# Recognition of PqqD by a nanobody

PqqD, or coenzyme PQQ synthesis protein D, is a small bacterial protein that chaperones the peptide precursor of the cofactor PQQ. The target was a PqqD sequence from Streptosporangiaceae, and the site lay where a strand and its following loop meet neighbouring helices. All structures and outcomes here were computed, and no binder was made or assayed.

Target sequence: MSYVRHPQVLWDDVDGQLVLCHTETAQYYELNPMGEKLWRACDGIDLEAMTRLLAETHPEVDLASLAGDVRSYVATLLEENLLCLREG

Starting nanobody: QVQLVESGGGLVQVGGSLRLSCVVSGSIFSGTNMGWYRQAPGKRREMVADIDPYGNPDYAGSVKGRFTISRDNAKKTSYLQMNNVKPEDTGVYYCRLNFIKFYWGQGTQVTVSS

Here is the predicted structure of the unmutated complex.
């Protein structure tokens, strides 16, 4: 299972924060630096790869905790219609 | 679903101490910014303290040196230690979590009496 950004979502950088706008719902979202890192990687990435990406910048945090954060991140973005699932 | 529950509010005398807790339910946790905001009657909600995922705090000038924010990632909890409280610290204190969007708790009342 891999994930891609929803094509109707625009984003722009604002001094350490990524702002998303879903053009169909007109909803705005502010991502912190970790959320931005994951968002930029959502171009055909799976949950394990996202977890490894976070582990590179958070070596002090156990992988199970990071995997939980990734699952919550993805679930939230799917609920908000910001990500699409791509079977592969 | 992410939910935030504050606790620890109540009456406290001027110069006293109080510890607020905010427990986060759901899986969102280690990559979040957590903060505390307050709203006094007739005033706008204002930032009190914020703590990033790495444990680096930031404080409003009015509370610096008196309040301490901390987090316990294992317990999914943020704490606000309020020391040497003043009458102007009276208000409803809200926990805030920021990751994808802002999540707010329902608030806990702090009342400083002289």
């Amino acid at each position: 299972m891999s994930y891609v950004r929803h094509p109707q979502v625009l984003w722009d950088d604002v001094d350490g924060q990524l702002v998303l706008c879903h053009t169909e719902t007109a909803q705005y979202y502010e991502l912190n630096p970790m959320g931005e890192k994951l968002w930029r990687a959502c171009d055909g990435i799976d949950l394990e790869a996202m977890t490894r990406l976070l582990a590179e910048t958070h070596p002090e945090v156990d992988l199970a905790s990071l995997a939980g954060d990734v699952r919550s991140y993805v679930a939230t973005l799917l609920e908000e219609n910001l990500l699409c699932l791509r079977e592969g | 679903q992410v939910q935030l529950v504050e606790s620890g509010g109540g009456l406290v005398q001027v110069g006293g101490s109080l510890r607020l807790s905010c427990v986060v339910s759901g899986s969102i946790f280690s990559g979040t910014n957590m903060g505390w905001y307050r709203q006094a009657p007739g005033k706008r909600r204002e930032m009190v303290a914020d703590i990033d995922p790495y444990g680096n705090p930031d404080y409003a000038g009015s509370v610096k040196g008196r309040f301490t924010i901390s987090r316990d990632n294992a317990k999914k909890t943020s704490y606000l230690q309020m020391n040497n409280v003043k009458p102007e610290d009276t208000g409803v204190y809200y926990c805030r979590l920021n990751f994808i969007k802002f999540y707010w708790g329902q608030g806990t009342q702090v009342t400083v009496s002289s």

Residues are numbered sequentially along each chain, not by an antibody scheme. Initially, the binder's CDR1 lay against target N32, D69 and S72, CDR2 reached target H58, and CDR3 covered a largely nonpolar patch around target L31 and Y73. Each variant was made from the parent, the best design up to that point, and compared with it.

## 1. Variant S27K, I100K

The backbone of binder S27 in CDR1 hydrogen-bonded to target S72, while I100 in CDR3 packed against target L31, Y73, T76 and L77. With lysine at both positions, the variant ranked worse. It could not be placed reliably on the target. Burying a charge among nonpolar groups is costly, which makes K100 the likelier cause, although the mutations were not separated.

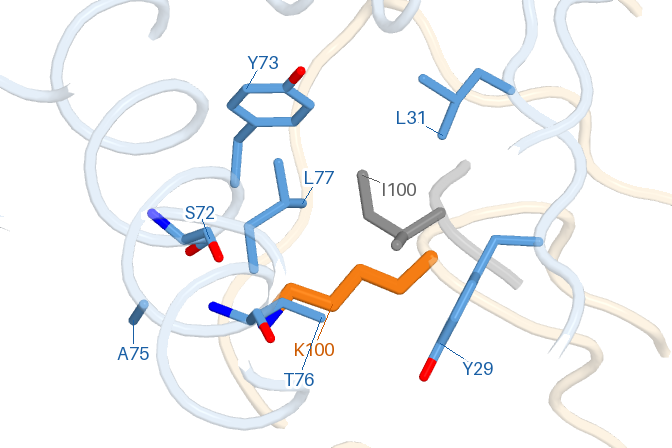
I100K laid onto the parent's pose near target L31, Y73, T76 and L77, with the old side chain gray, the new one orange and target residues blue. The close-ups each come from a single predicted structure, whose polar contacts are dashed; the text follows the consensus of the predictions, so the two can differ.

## 2. Variant N33L, F99L

Binder N33 in CDR1 only grazed target N32, whereas F99 in CDR3 rested on target M34, G35 and Y73. The double leucine variant ranked lower, and its binding mode was uncertain. Leucine offers neither an amide nor a flat ring, and either loss could have mattered.

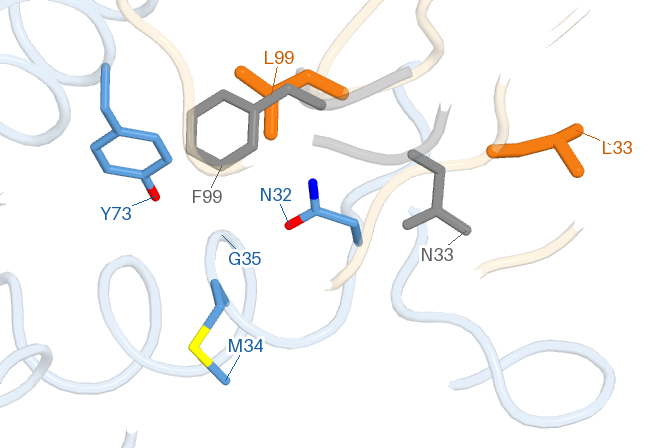
F99L and N33L beside target N32, M34, G35 and Y73.

## 3. Variant F29Y, T32F

In CDR1, binder F29 made a backbone hydrogen bond to target D69, and T32 brushed target N32. Enlarging both gave a design that ranked worse. No dependable pose emerged; the added bulk may have disturbed the loop, but the contacts did not establish a cause.

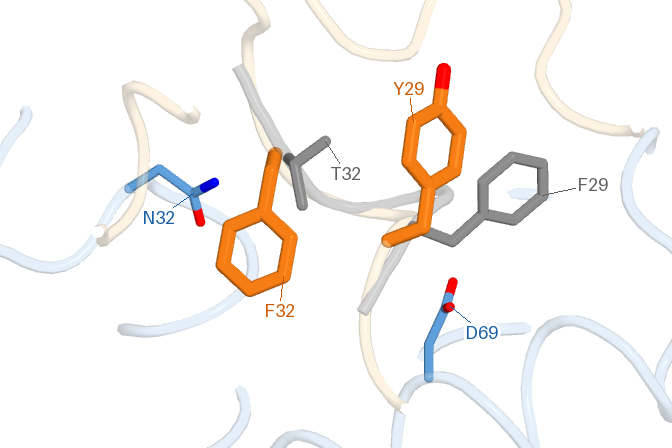
F29Y and T32F laid onto the parent's pose near target N32 and D69.

## 4. Variant G31S, Y103F

Binder G31 in CDR1 hydrogen-bonded through its backbone to target N32, and Y103 in CDR3 made glancing contact with target T76. This pair ranked below the parent, with no well-defined complex. Glycine permits backbone angles that serine disfavors, so CDR1 may have been strained, though the lost tyrosine hydroxyl could also have contributed.

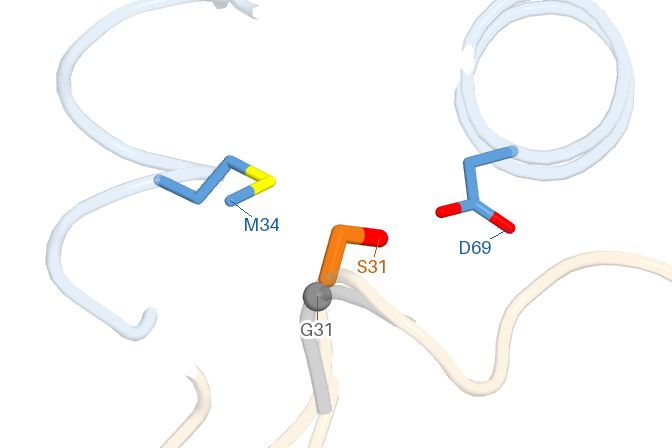
G31S near target M34 and D69.

## 5. Variant Y54F, F102Y

Binder Y54 in CDR2 leaned on target H58, and F102 in CDR3 on target E30. The variant, which removed a hydroxyl from one ring and added one to the other, ranked better and became the parent.

F54 now packed against target M34, and Y102 hydrogen-bonded to target E30. Binder F29 also reached M34, while binder S27 lost its bond to target S72. Each ring plausibly suited its partner, phenylalanine a nonpolar methionine and tyrosine a carboxylate, but their contributions could not be divided.

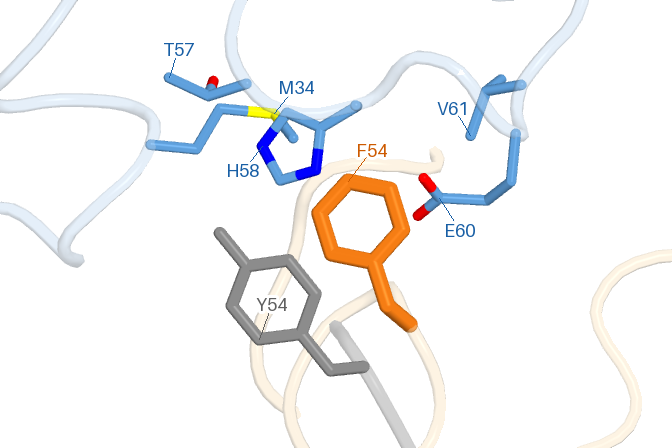
Y54F among target M34, T57, H58, E60 and V61.

## 6. Variant S30V, F99V

Binder S30 in CDR1 hydrogen-bonded to target D69 through both backbone and side chain. Binder F99 paired its backbone with that of target N32 and packed on target Y73. Two valines ranked worse, leaving the docking unresolved. Valine lacks serine's hydroxyl and phenylalanine's reach, so both contacts may have suffered.

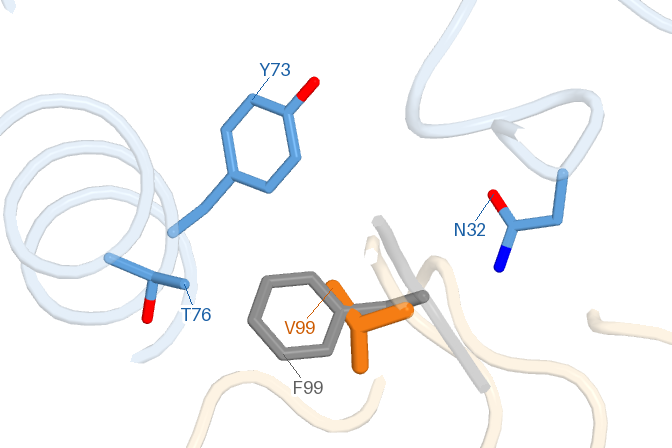
F99V beside target N32, Y73 and T76.

## 7. Variant F54W, Y102D

In the parent, binder F54 touched target M34 and binder Y102 bonded to target E30. The ranking stayed about level, and the parent was retained.

W54 spread across target P33, M34 and H58, while D102 held no steady contact. Elsewhere, binder I28 and S30 engaged target Y73 and binder F99 reached target L38, but binder F29 left target M34 and D69. The broader ring may have offset the lost hydrogen bond.

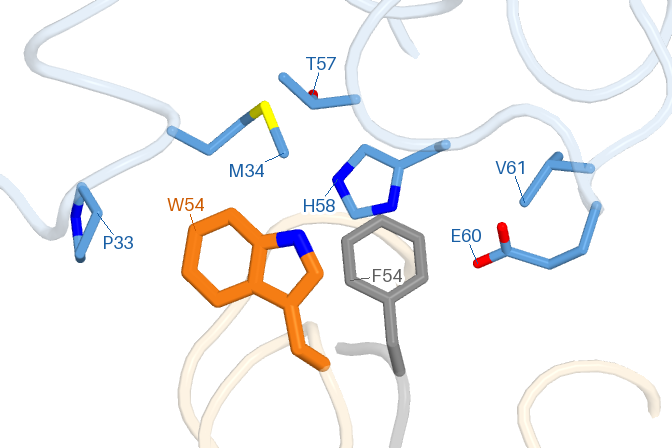
F54W among target P33, M34, H58 and V61.

## 8. Variant I100M

Binder I100 sat against target L31, T76 and L77. Methionine, introduced alone, ranked lower, and the model gave no trustworthy pose. Since both residues are nonpolar, shape probably mattered: a compact, branched side chain may fit here better than a long, flexible one.

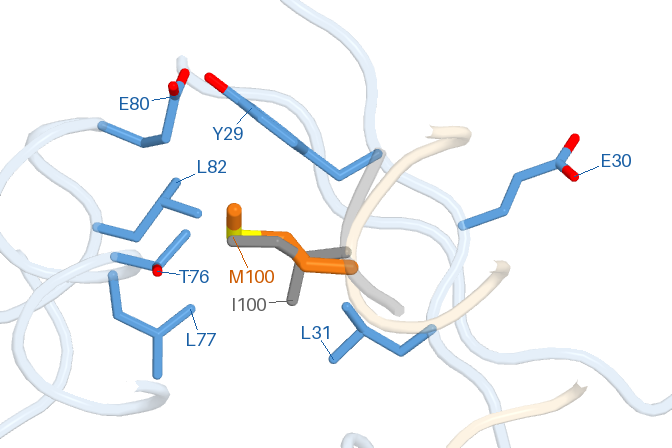
I100M near target L31, T76, L77 and E80.

## 9. Variant F54S

The ring of binder F54 lay on target M34. Replacing it with serine produced a variant that ranked worse. Its placement was doubtful, probably because a small polar side chain could not cover the methionine as a ring did.

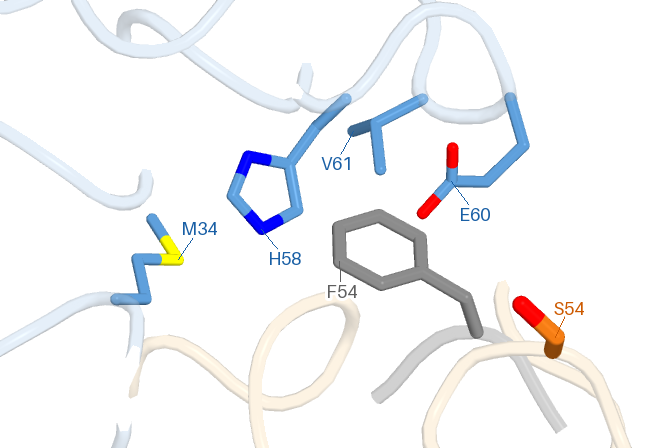
F54S near target M34, H58, E60 and V61.

## 10. Variant N98G

Binder N98 in CDR3 hydrogen-bonded to the backbone of target E30, and its own backbone bonded to target N32. The glycine variant ranked far worse and lacked a credible pose. Removing the side chain eliminated the link to E30 and may have loosened the loop that presented the other bond.

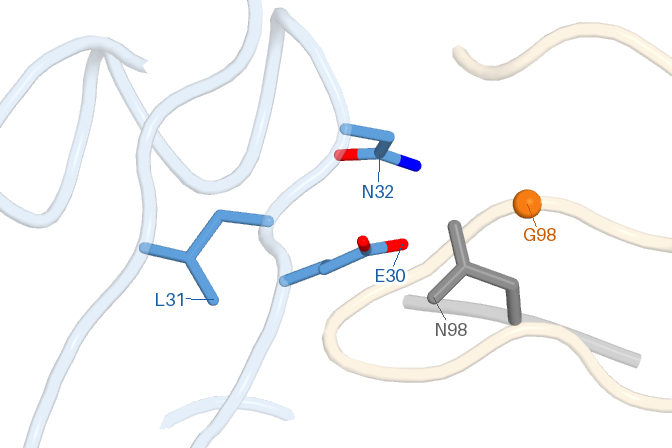
N98G beside target E30, L31 and N32.

## 11. Variant I28S, Y102H

Binder I28 in CDR1 had no persistent target contact, while Y102 bonded to target E30. This variant ranked about the same as the parent and was not carried forward.

S28 only skimmed target S72, as H102 did E30. Binder I100 gained target Y29, and binder F29 lost target M34 and D69. As in variant 7, the bond from position 102 appeared dispensable.

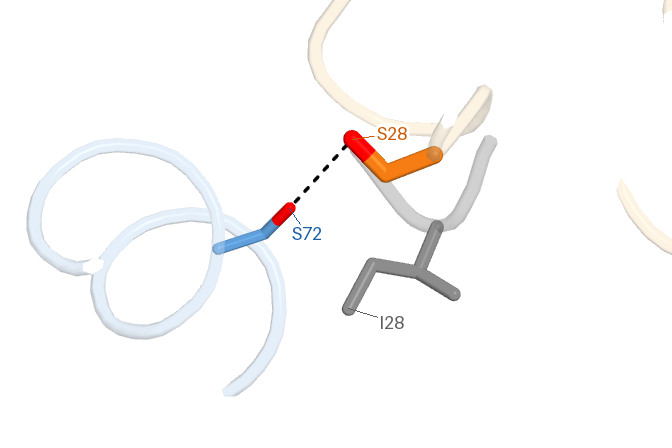
I28S near target S72.

## 12. Variant N33S, F54I

Binder N33 now hydrogen-bonded to target N32, and binder F54 covered target M34. Together, the mutations ranked lower, with no convincing arrangement of the chains. Serine may have been too short for the bond, or isoleucine a poor substitute for a flat ring.

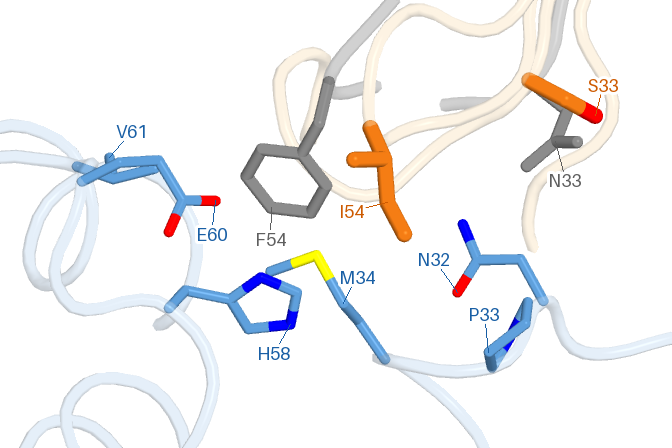
F54I and N33S near target N32, P33, M34 and H58.

## 13. Variant S30K

Binder S30 held target D69 through its hydroxyl and backbone. Lysine in its place ranked worse, and the pose was indeterminate. Although its charge complements aspartate, lysine was probably too long to reproduce serine's close hydrogen bonding.

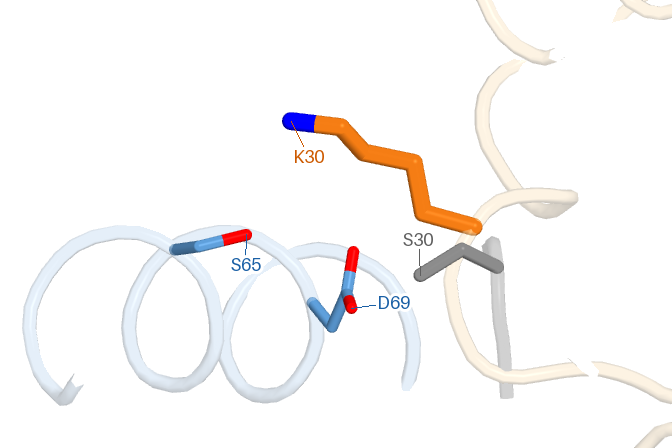
S30K beside target S65 and D69.

## 14. Variant F54K, I100V

Both positions made nonpolar contacts, binder F54 with target M34 and binder I100 with target L31, T76 and L77. The combination ranked lower and could not be docked with confidence. Lysine set a charge beside methionine, and valine shortened the other side chain by one carbon; either might explain the result.

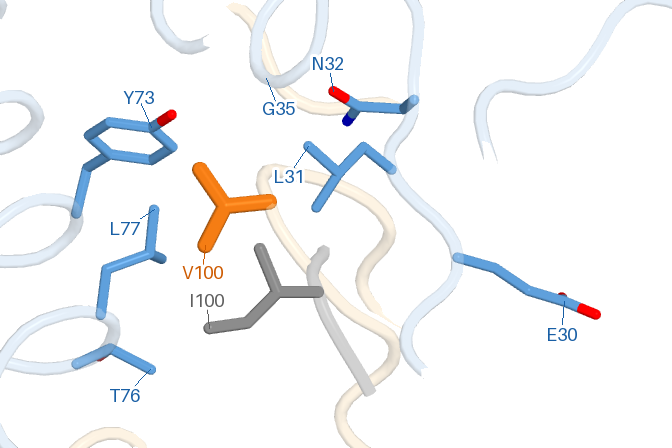
I100V among target L31, Y73, T76 and L77.

## 15. Variant I28Y, N98W

Binder I28 lacked a stable partner, while binder N98 bonded to the backbone of target E30 and, through its own backbone, to target N32. With aromatic residues at both positions, the variant ranked far higher and became the parent.

Y28 packed against target L54, D69, S72 and Y73. W98 kept the hydrogen bonds and also lay across target Q17, E30, L31 and N32. Its indole, like asparagine's amide, can donate a hydrogen bond, but buries much more surface. Binder S30 gained a backbone bond to target H58, framework K76 formed a salt bridge with target D69, and binder K101 met target Y29, while binder F29 lost its packing. Either new ring, or both, could have driven the gain.

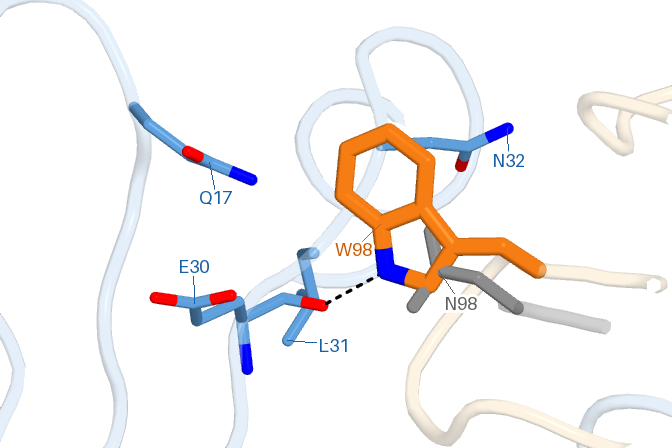
N98W beside target Q17, E30, L31 and N32.

## 16. Variant F29D, W98M

Binder F29 scarcely touched target D69, whereas W98 packed and hydrogen-bonded along target E30 to N32. The variant ranked far worse.

Neither new residue kept a steady contact, and the pose shifted, separating binder Y28 from target D69 and Y73 and binder S30 from target H58. Methionine lacks the indole's ring and donor, and aspartate may have been repelled by D69.

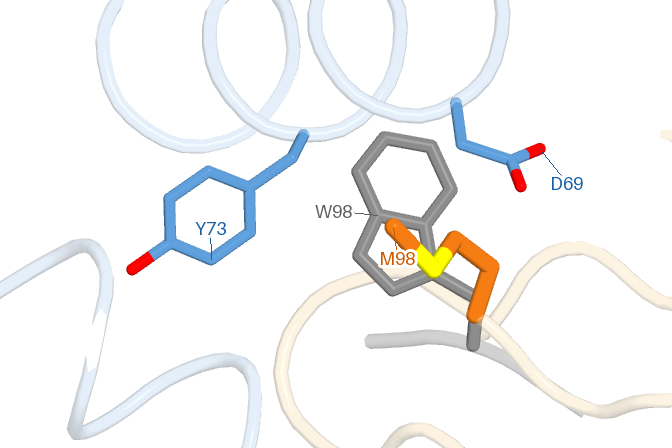
W98M, with the parent laid onto the new pose and target D69 and Y73 drawn.

## 17. Variant W98E

Binder W98, which spanned target Q17, E30, L31 and N32, was changed alone. Glutamate ranked far lower.

E98 merely brushed target Q17. Binder N33 and F99 lost their bonds to target N32, and binder F54 left target M34; new contacts from binder F99 to target L77 and binder I100 to target E80 did not compensate. A carboxylate cannot donate a hydrogen bond and was probably disfavored beside target E30.

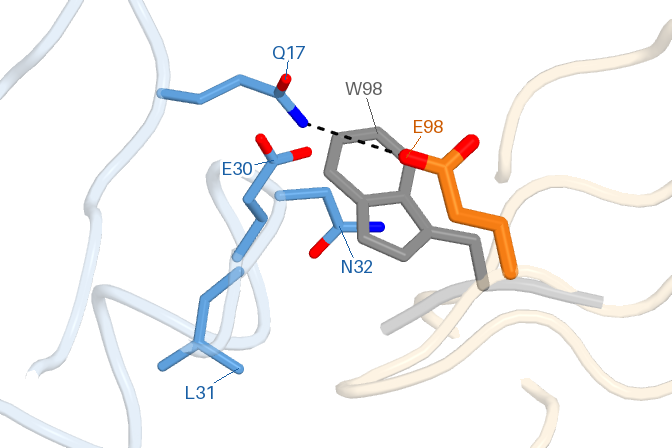
W98E beside target Q17, E30, L31 and N32.

## 18. Variant F99H

Binder F99 paired its backbone with target N32 and packed against target Y73 and T76. Histidine ranked far better, and the mutation was kept.

H99 preserved those contacts and added a backbone hydrogen bond to Y73. The pose shifted, bringing binder F54 onto target H58, V61 and L66, while binder Y28 left target D69 and Y73 and binder S30 lost its bond to H58. The smaller, more polar ring may have let the whole nanobody settle more favorably.

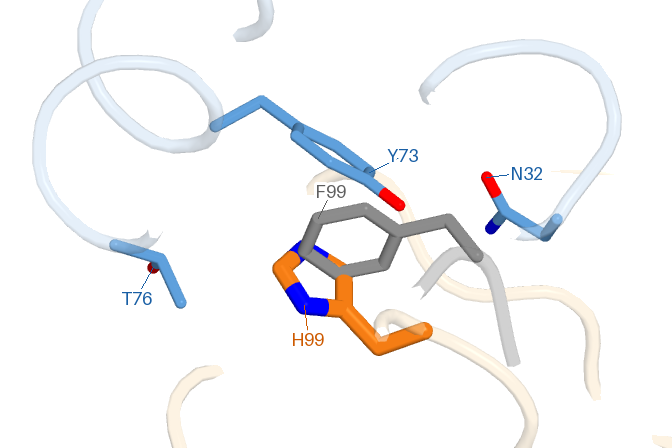
F99H beside target N32, Y73 and T76.

## What the predictions favor

Variant 18 was the best design overall. Carrying I28Y, Y54F, N98W, F99H and F102Y, it ranked far higher than the starting nanobody, with a confidently predicted interface.

Final sequence: QVQLVESGGGLVQVGGSLRLSCVVSGSYFSGTNMGWYRQAPGKRREMVADIDPFGNPDYAGSVKGRFTISRDNAKKTSYLQMNNVKPEDTGVYYCRLWHIKYYWGQGTQVTVSS

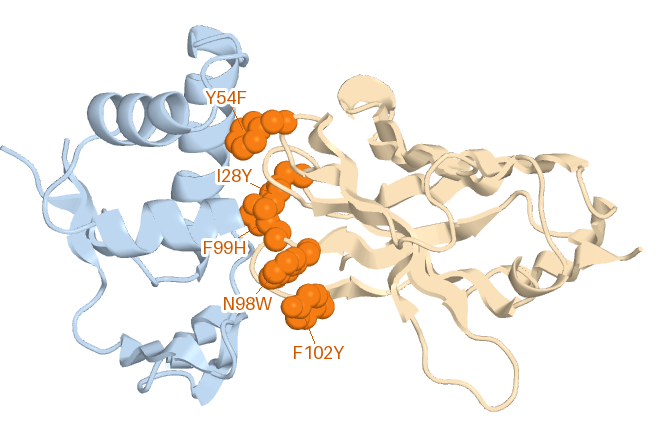
The final complex, with the target pale blue, the binder pale orange and side chains that differ from the start as orange spheres.

The predictions favor a CDR3 that hydrogen-bonds along the target backbone from E30 to N32 and packs on either side. Binder position 98 suits a hydrogen-bond donor, preferably tryptophan's broad ring. Position 99 suits a ring against target Y73 and T76, with histidine preferred to phenylalanine. Position 100 suits isoleucine, between target L31 and the helix bearing T76.

Around this core, the models favor an aromatic residue at binder position 54, facing target H58, V61 and L66, and a short hydroxyl side chain at 30 for target D69. Binder G31 and N33 are worth retaining for their bonds to target N32. Binder Y28 finished against target T76 and binder Y102 bonded to target Q17, but neither was tested alone, and 102 appeared tolerant.

The clearest changes to avoid are glycine or glutamate at binder position 98, methionine at 100, serine at 54 and lysine at 30. Aliphatic residues at 99 and lysine at 54 or 100 also ranked lower, though only alongside other mutations.